Student: What surface of this bacterial XRE family transcriptional regulator does our minibinder cover?

The target is MTAEPEERAEAQSTERNHGPQPIAALLERHGLKPSQLVEASGEQLTHKMVARAVKGRELTANVRGKVLRALNAASGESYAERDLFTYTPRS

The starting binder is MKKEKSKEERKKELKNKIQDAFDYGMYSYEEENGIYFPPGFYYNLDKIFKKDFSVKEIYELLDEFYEYIKDKKYYYYQKAKSLIEELEKLEKQ

A model of the two together, with the target as the first chain:
Amino acid sequence: MTAEPEERAEAQSTERNHGPQPIAALLERHGLKPSQLVEASGEQLTHKMVARAVKGRELTANVRGKVLRALNAASGESYAERDLFTYTPRS
Amino acid sequence: MKKEKSKEERKKELKNKIQDAFDYGMYSYEEENGIYFPPGFYYNLDKIFKKDFSVKEIYELLDEFYEYIKDKKYYYYQKAKSLIEELEKLEKQ
Repeated sequence: MTAEPEERAEAQSTERNHGPQPIAALLERHGLKPSQLVEASGEQLTHKMVARAVKGRELTANVRGKVLRALNAASGESYAERDLFTYTPRS
Repeated sequence: MKKEKSKEERKKELKNKIQDAFDYGMYSYEEENGIYFPPGFYYNLDKIFKKDFSVKEIYELLDEFYEYIKDKKYYYYQKAKSLIEELEKLEKQ
């Protein structure tokens, strides 16, 4: 009669994993590699954080901002956060 | 004489490094263990670092972080702790 706890935990886990993010297409469009975002950033952005941004594991506002600024610096564009990510957790 | 924006700027740099240590520590732990920290911890991270926070508030966040990881040898726990101690020392100067 009742759903198993494991099924509910899996659903909650997938809610925090948003899947591939728009930033992936932007990187391809500009011919940018994650290392180029890391190099363009002056804020200790790491390859792992860029990978996390692309994969869609949830990021805090702090790190989403770092990724955004790095992409704009590397691409010369003026993207907004919603251009890179499909989500914005409460803040 | 001196080009010190030094105490205030060093504090700002330390606070940024502390915020990063918590964010990166949380992500690494989540990735390694296949879990997520609770939404409340994400909320506390975003809320505390939007304002000028005190050393006391950051120690409380460190204690909360420990309650999820339960491992004082975790790299990012030690890194955050060390940075907070450095900030505390700087504020006493």

Tutor: A patch running from target Q44 to K66, plus a loop around R16. Its M49, L59 and V63 offer hydrophobic packing, with positive R52, R57 and K66 nearby. Every structure and effect on binding here is computed, not measured.

Student: Binder Q19 rests on target N62, while D20 hydrogen-bonds to N62 and pairs with K66. Do Q19I and D20Y favour binding?

Tutor: They are predicted to disfavour it, and no reliable pose emerges. Losing polar partners for N62 and K66 may contribute. We keep the starting design.

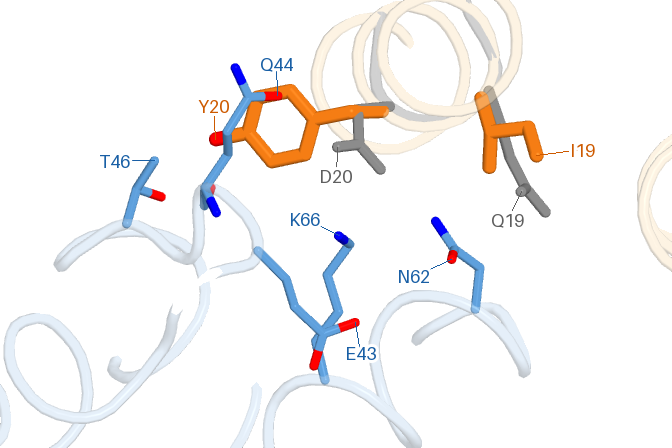
Q19I and D20Y overlaid on the earlier pose near target N62 and K66, with old side chains gray, new ones orange and target residues blue. Here and below, any dashes link polar atoms that lie close in one sampled model; the text counts only contacts that most of the models share.

Student: Say we engineer in Y24E, G40E and Y68I. Only Y24 has steady contacts, packing on target M49 and V63 and bonding to Q44's backbone. Gain or loss?

Tutor: A predicted gain, making this the best design so far. E24 only grazes target T46 and M49, while binder Y43 and D46 pick up target S91 and T60. The binder may settle differently, but no single mutation can be credited.

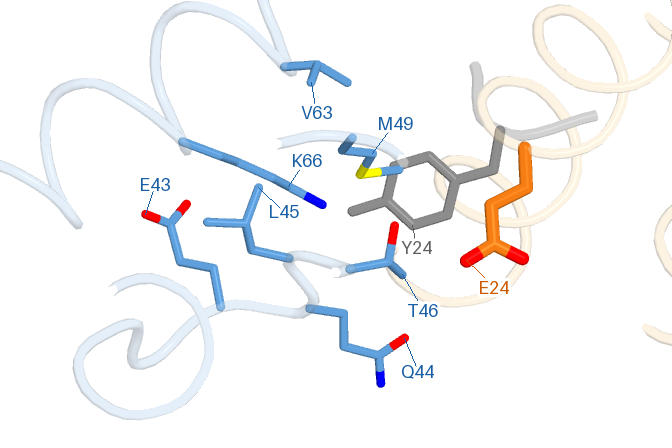
Y24E near target Q44, T46, M49 and V63.

Student: Binder E30 forms a salt bridge with target R52, and D46 bonds to the backbone of A61 and N62. Does the E30H, D46G variant lose affinity?

Tutor: Yes, heavily, in the prediction, and its placement is uncertain. Both carboxylates disappear, and glycine may also loosen the second helix.

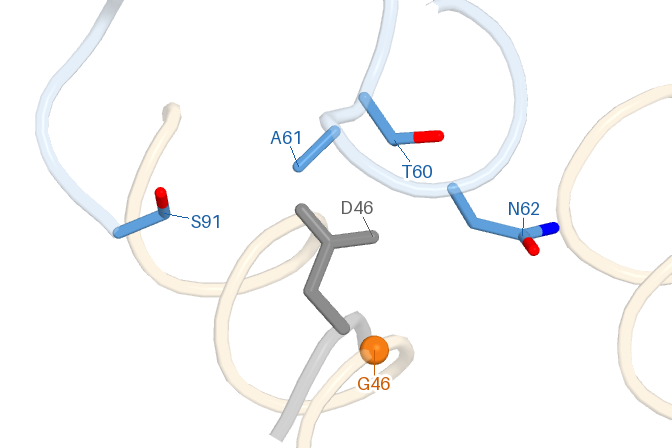
D46G overlaid on the earlier pose beside target T60, A61 and N62.

Student: Next come Y27N, Y36I and Y43N. Binder Y27 lies against target R52, L59 and V63 and bonds to T60, Y36 bonds to R16 and R57, and Y43 touches S91. Tighter or looser?

Tutor: Predicted to be much looser, without a credible pose. Removing these rings probably strips away too much packing.

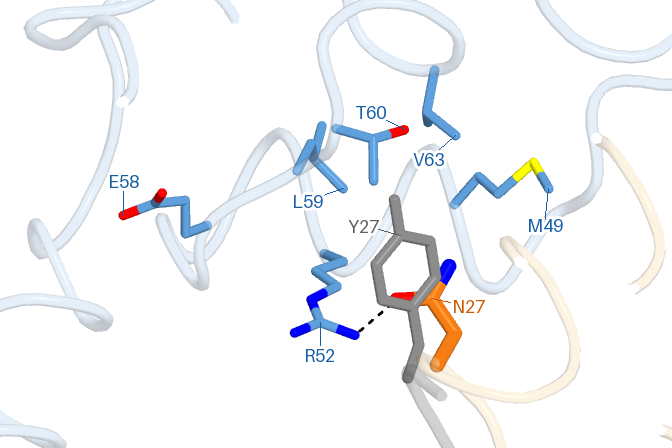
Y27N among target R52, L59, T60 and V63.

Student: Binder E31 pairs with target R52 and R57, and Y42 lies across R16 and E58 to T60. Do E31F and Y42W help binding?

Tutor: The prediction strongly disfavours them and settles on no pose. Phenylalanine cannot offset the arginines' charge, and tryptophan may be too bulky.

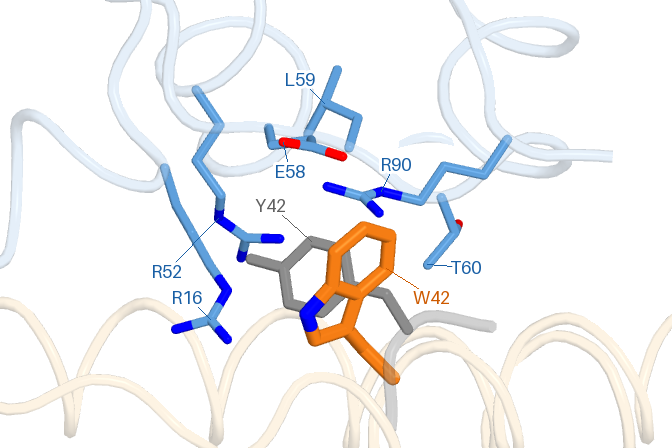
Y42W beside target R16, E58, L59 and T60.

Student: Suppose we introduce D20V and Y43L. Binder D20 now touches target Q44 and pairs with K66, and Y43 touches S91. Gain or loss?

Tutor: A large predicted gain, so both carry forward. V20 and L43 keep the packing on Q44 and S91, and binder D46 adds a backbone hydrogen bond to target N62, although Q19 and D23 lose their contacts with it. The salt bridge looks dispensable, but these contacts hardly explain so large an improvement.

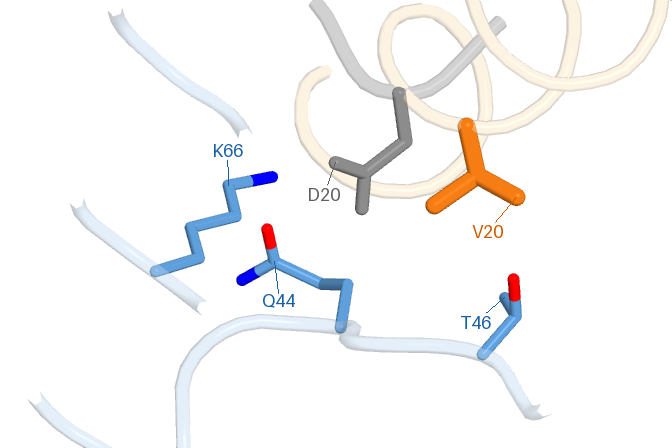
D20V near target Q44, T46 and K66.

Student: Binder F37 bonds through its backbone to target R16, and L45 brushes T60 and N62. Do F37W and L45F cost affinity?

Tutor: Yes, the predicted loss is large, with no dependable pose. Larger side chains might disturb the binder's own packing.

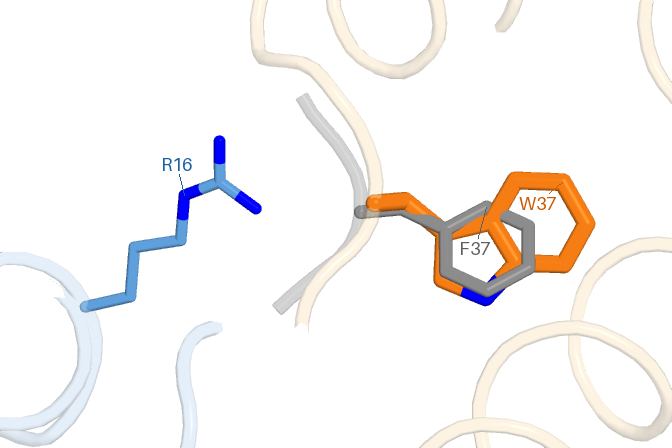
F37W beside target R16.

Student: What about Y27T, E40L and F49N? Binder Y27 contacts target M49, R52, L59 and T60, E40 has no steady partner, and F49 grazes N62. Tighter or looser?

Tutor: Far looser, by prediction, and the docking is unresolved. Threonine probably cannot fill the tyrosine's space, though the other mutations may matter.

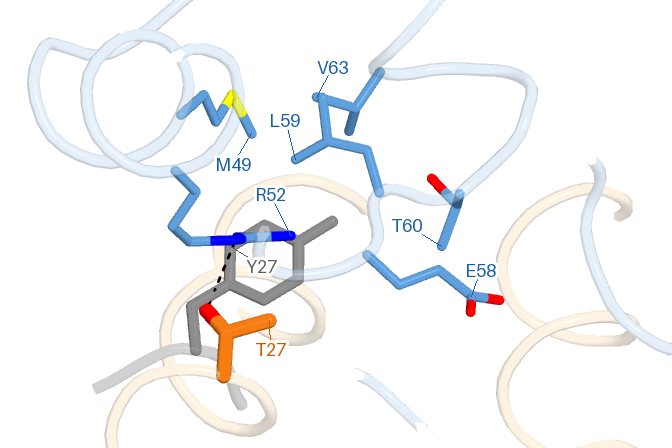
Y27T among target M49, R52, L59 and T60.

Student: Take Y27F with E30D. Binder Y27 has those same contacts, and E30 now only brushes target R57. Is binding favoured?

Tutor: It is expected to suffer badly, and no pose is trustworthy. Phenylalanine keeps the ring, so the hydroxyl's bond to target T60's backbone may be important, but the shorter D30 could share the blame.

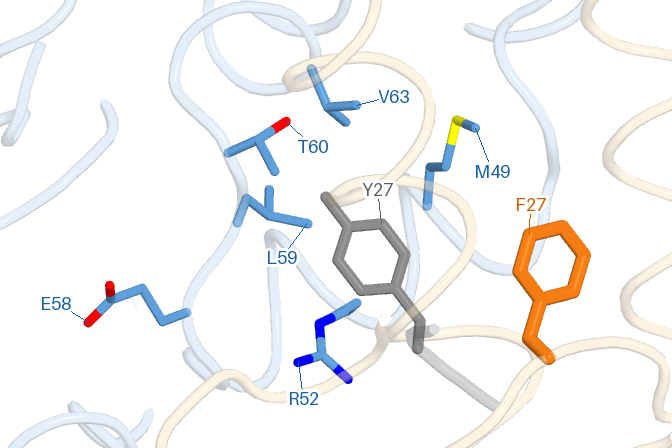
Y27F overlaid on the earlier pose near target M49, L59 and T60.

Student: Say we make E24L and F37D, where binder E24 leans on target K48 and F37's backbone bonds to R16. Gain or loss?

Tutor: A steep computed loss, with no convincing pose. Leucine gives up a negative charge beside the lysine, and aspartate may not support the binder's loop as a ring does.

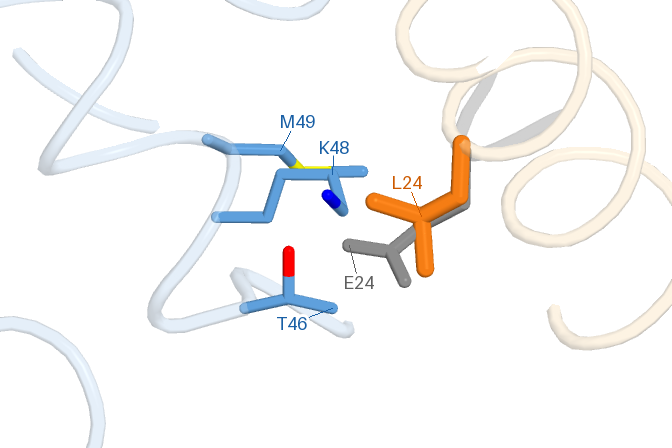
E24L overlaid on the earlier pose near target T46, K48 and M49.

Student: Binder K2 has no steady contact, and F49 skims target N62. Does the K2N, F49E variant lose affinity?

Tutor: No, it gains predicted affinity and becomes the best design so far. E49 hydrogen-bonds to N62, plausibly suiting that amide better than a ring, while N2 stays out of contact. Binder N16 gains bonds to target E43 and K66, and V20 reaches M49, though D46 gives up some contact. The mutations' shares remain unknown.

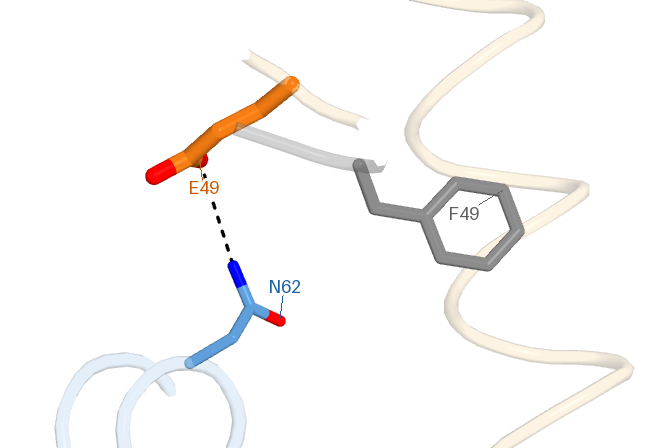
F49E beside target N62.

Student: Consider Q19E, P39A and D46E. Binder Q19 again touches target N62, P39 rests on R16, and D46 bonds to the backbone of A61 and N62. Tighter or looser?

Tutor: Much looser in the model, with no clear placement. Glutamate may overshoot the backbone groups that aspartate reaches, though that is only one candidate.

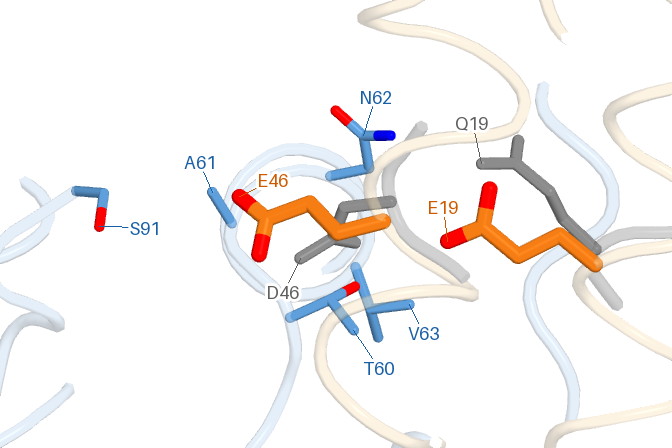
D46E and Q19E near target T60, A61 and N62.

Student: And P39A with E49F, replacing the proline on target R16 and the glutamate bonded to N62? Do they favour binding?

Tutor: They strongly disfavour it, as computed. A39 only skims target R16 and R90, and F49 merely grazes N62. New contacts from the binder's loop to target A9 and Q12 apparently cannot compensate.

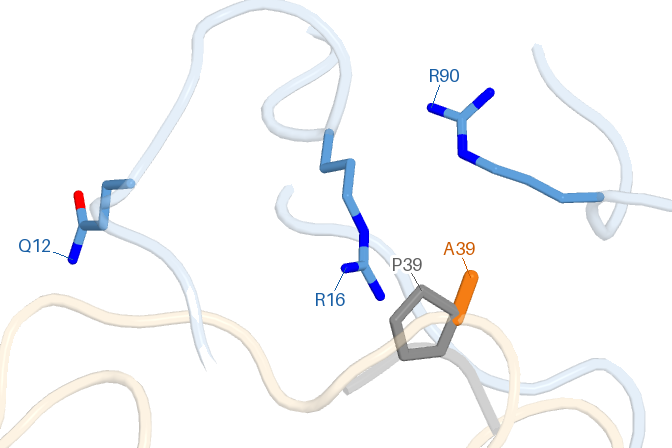
P39A near target Q12, R16 and R90.

Student: Suppose we build in N16G and Y76W. Binder N16 bonds to target K66 and E43's backbone, while Y76 has no steady contact. Gain or loss?

Tutor: A large predicted loss, and the pose is undetermined. Glycine cannot make those side-chain bonds and may weaken the helix. Tryptophan might also affect the fold.

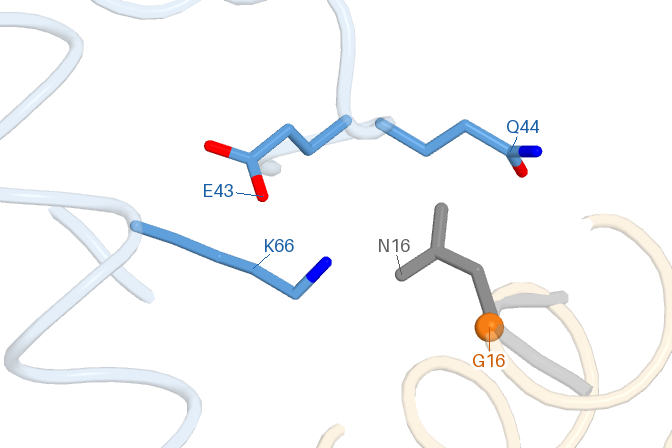
N16G overlaid on the earlier pose near target E43, Q44 and K66.

Student: Binder D23 sits against target V63, and I58 has no steady partner. Do D23L and I58L lose affinity?

Tutor: Yes, the modelled drop is large. L23 packs on target M49 and V63, but binder Y27 loses V63 and a hydrogen bond to T60. Leucine may be displacing the tyrosine, so extra hydrophobic contact need not help.

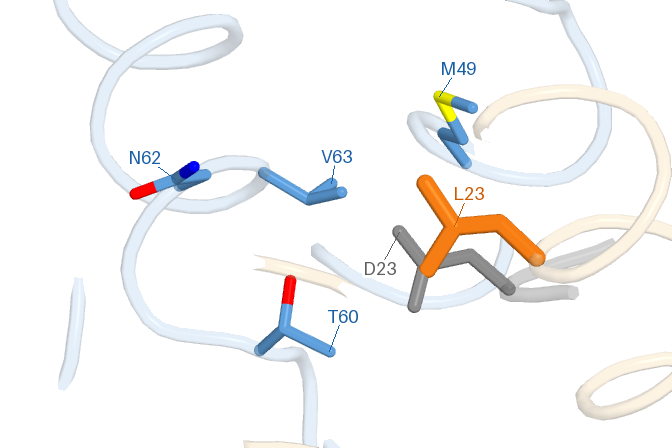
D23L among target M49, T60 and V63.

Student: Now E31D, I35K and Y76F. Binder E31 pairs with target R52 and touches R57, I35's backbone bonds to R57, and Y76 has no steady contact. Tighter or looser?

Tutor: Expected to be far looser, with no reliable pose. Aspartate may fall short of R52, and lysine brings positive charge near R57.

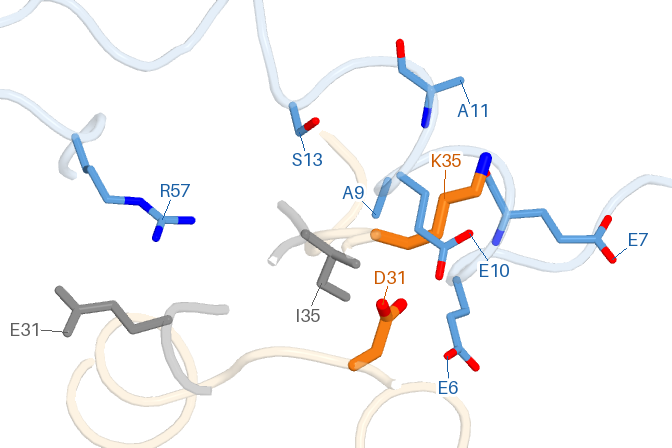
I35K and E31D overlaid on the earlier pose near target S13 and R57.

Student: Do Q19E, D23L and S28A favour binding? The original residues touch target N62, touch V63 and bond to K48, respectively.

Tutor: Predicted binding falls sharply, and the pose shifts. E19 bonds to N62 and L23 packs on target M49 and T60, but A28 loses K48. Binder Y27 again loses V63 and a T60 bond, consistent with crowding by leucine, and Y36 loses its bond to target R16.

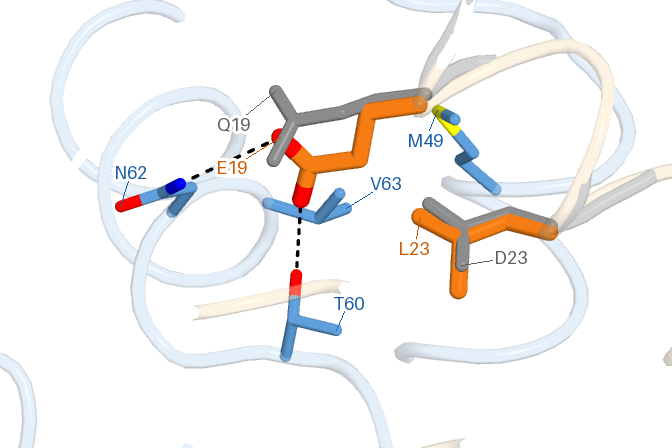
D23L and Q19E near target M49, T60 and N62, with the old binder laid onto the new pose.

Student: Say we pair Q19E with P39A, changing the residues resting on target N62 and R16. Gain or loss?

Tutor: A large predicted loss. E19 bonds to N62, but A39 hardly reaches R16, and binder Y27 again loses V63 and a T60 bond. That disruption can therefore occur without L23, and it may outweigh the new contacts.

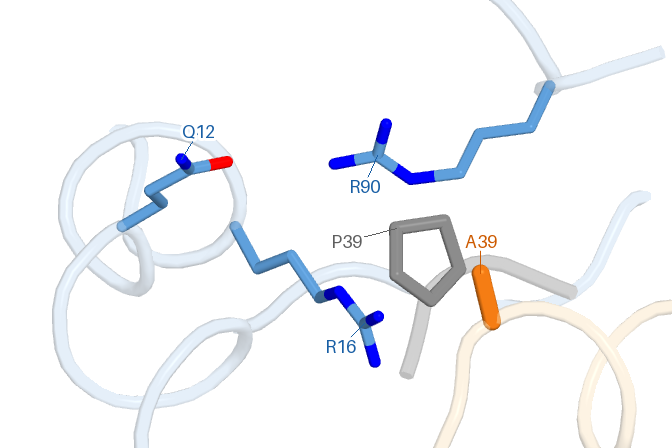
P39A beside target Q12, R16 and R90.

Student: Which design comes out best overall?

Tutor: The one carrying K2N, D20V, Y24E, G40E, Y43L, F49E and Y68I. It has a confident modelled interface and is predicted to bind far better than the start.

Its sequence is MNKEKSKEERKKELKNKIQVAFDEGMYSYEEENGIYFPPEFYLNLDKIEKKDFSVKEIYELLDEFYEIIKDKKYYYYQKAKSLIEELEKLEKQ

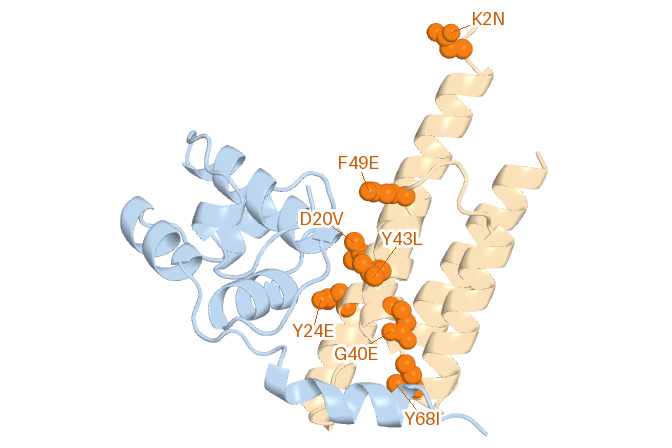
The final complex, with the target pale blue, the binder pale orange and side chains that differ from the start as orange spheres.

Student: So what does this target want from a binder?

Tutor: Mutations always came in groups, so individual roles are inferred. The predictions favour tyrosine at binder position 27, packing on target L59 and V63 and bonding to T60, with Y36, P39 and Y42 gathered around target R16. They favour glutamates at binder 30 and 31 facing target R52, and another at 24 beside T46 and K48. Binder D46 and E49 supply hydrogen bonds around target A61 and N62, binder N16 reaches target E43 and K66, and a compact valine suits binder position 20.

They argue against replacing binder Y27, Q19 or P39, putting leucine at 23, enlarging residues 37, 42 or 45, and changing the length of the acids at 30, 31 or 46. New contacts appear to be a poor trade when Y27 loses its seat.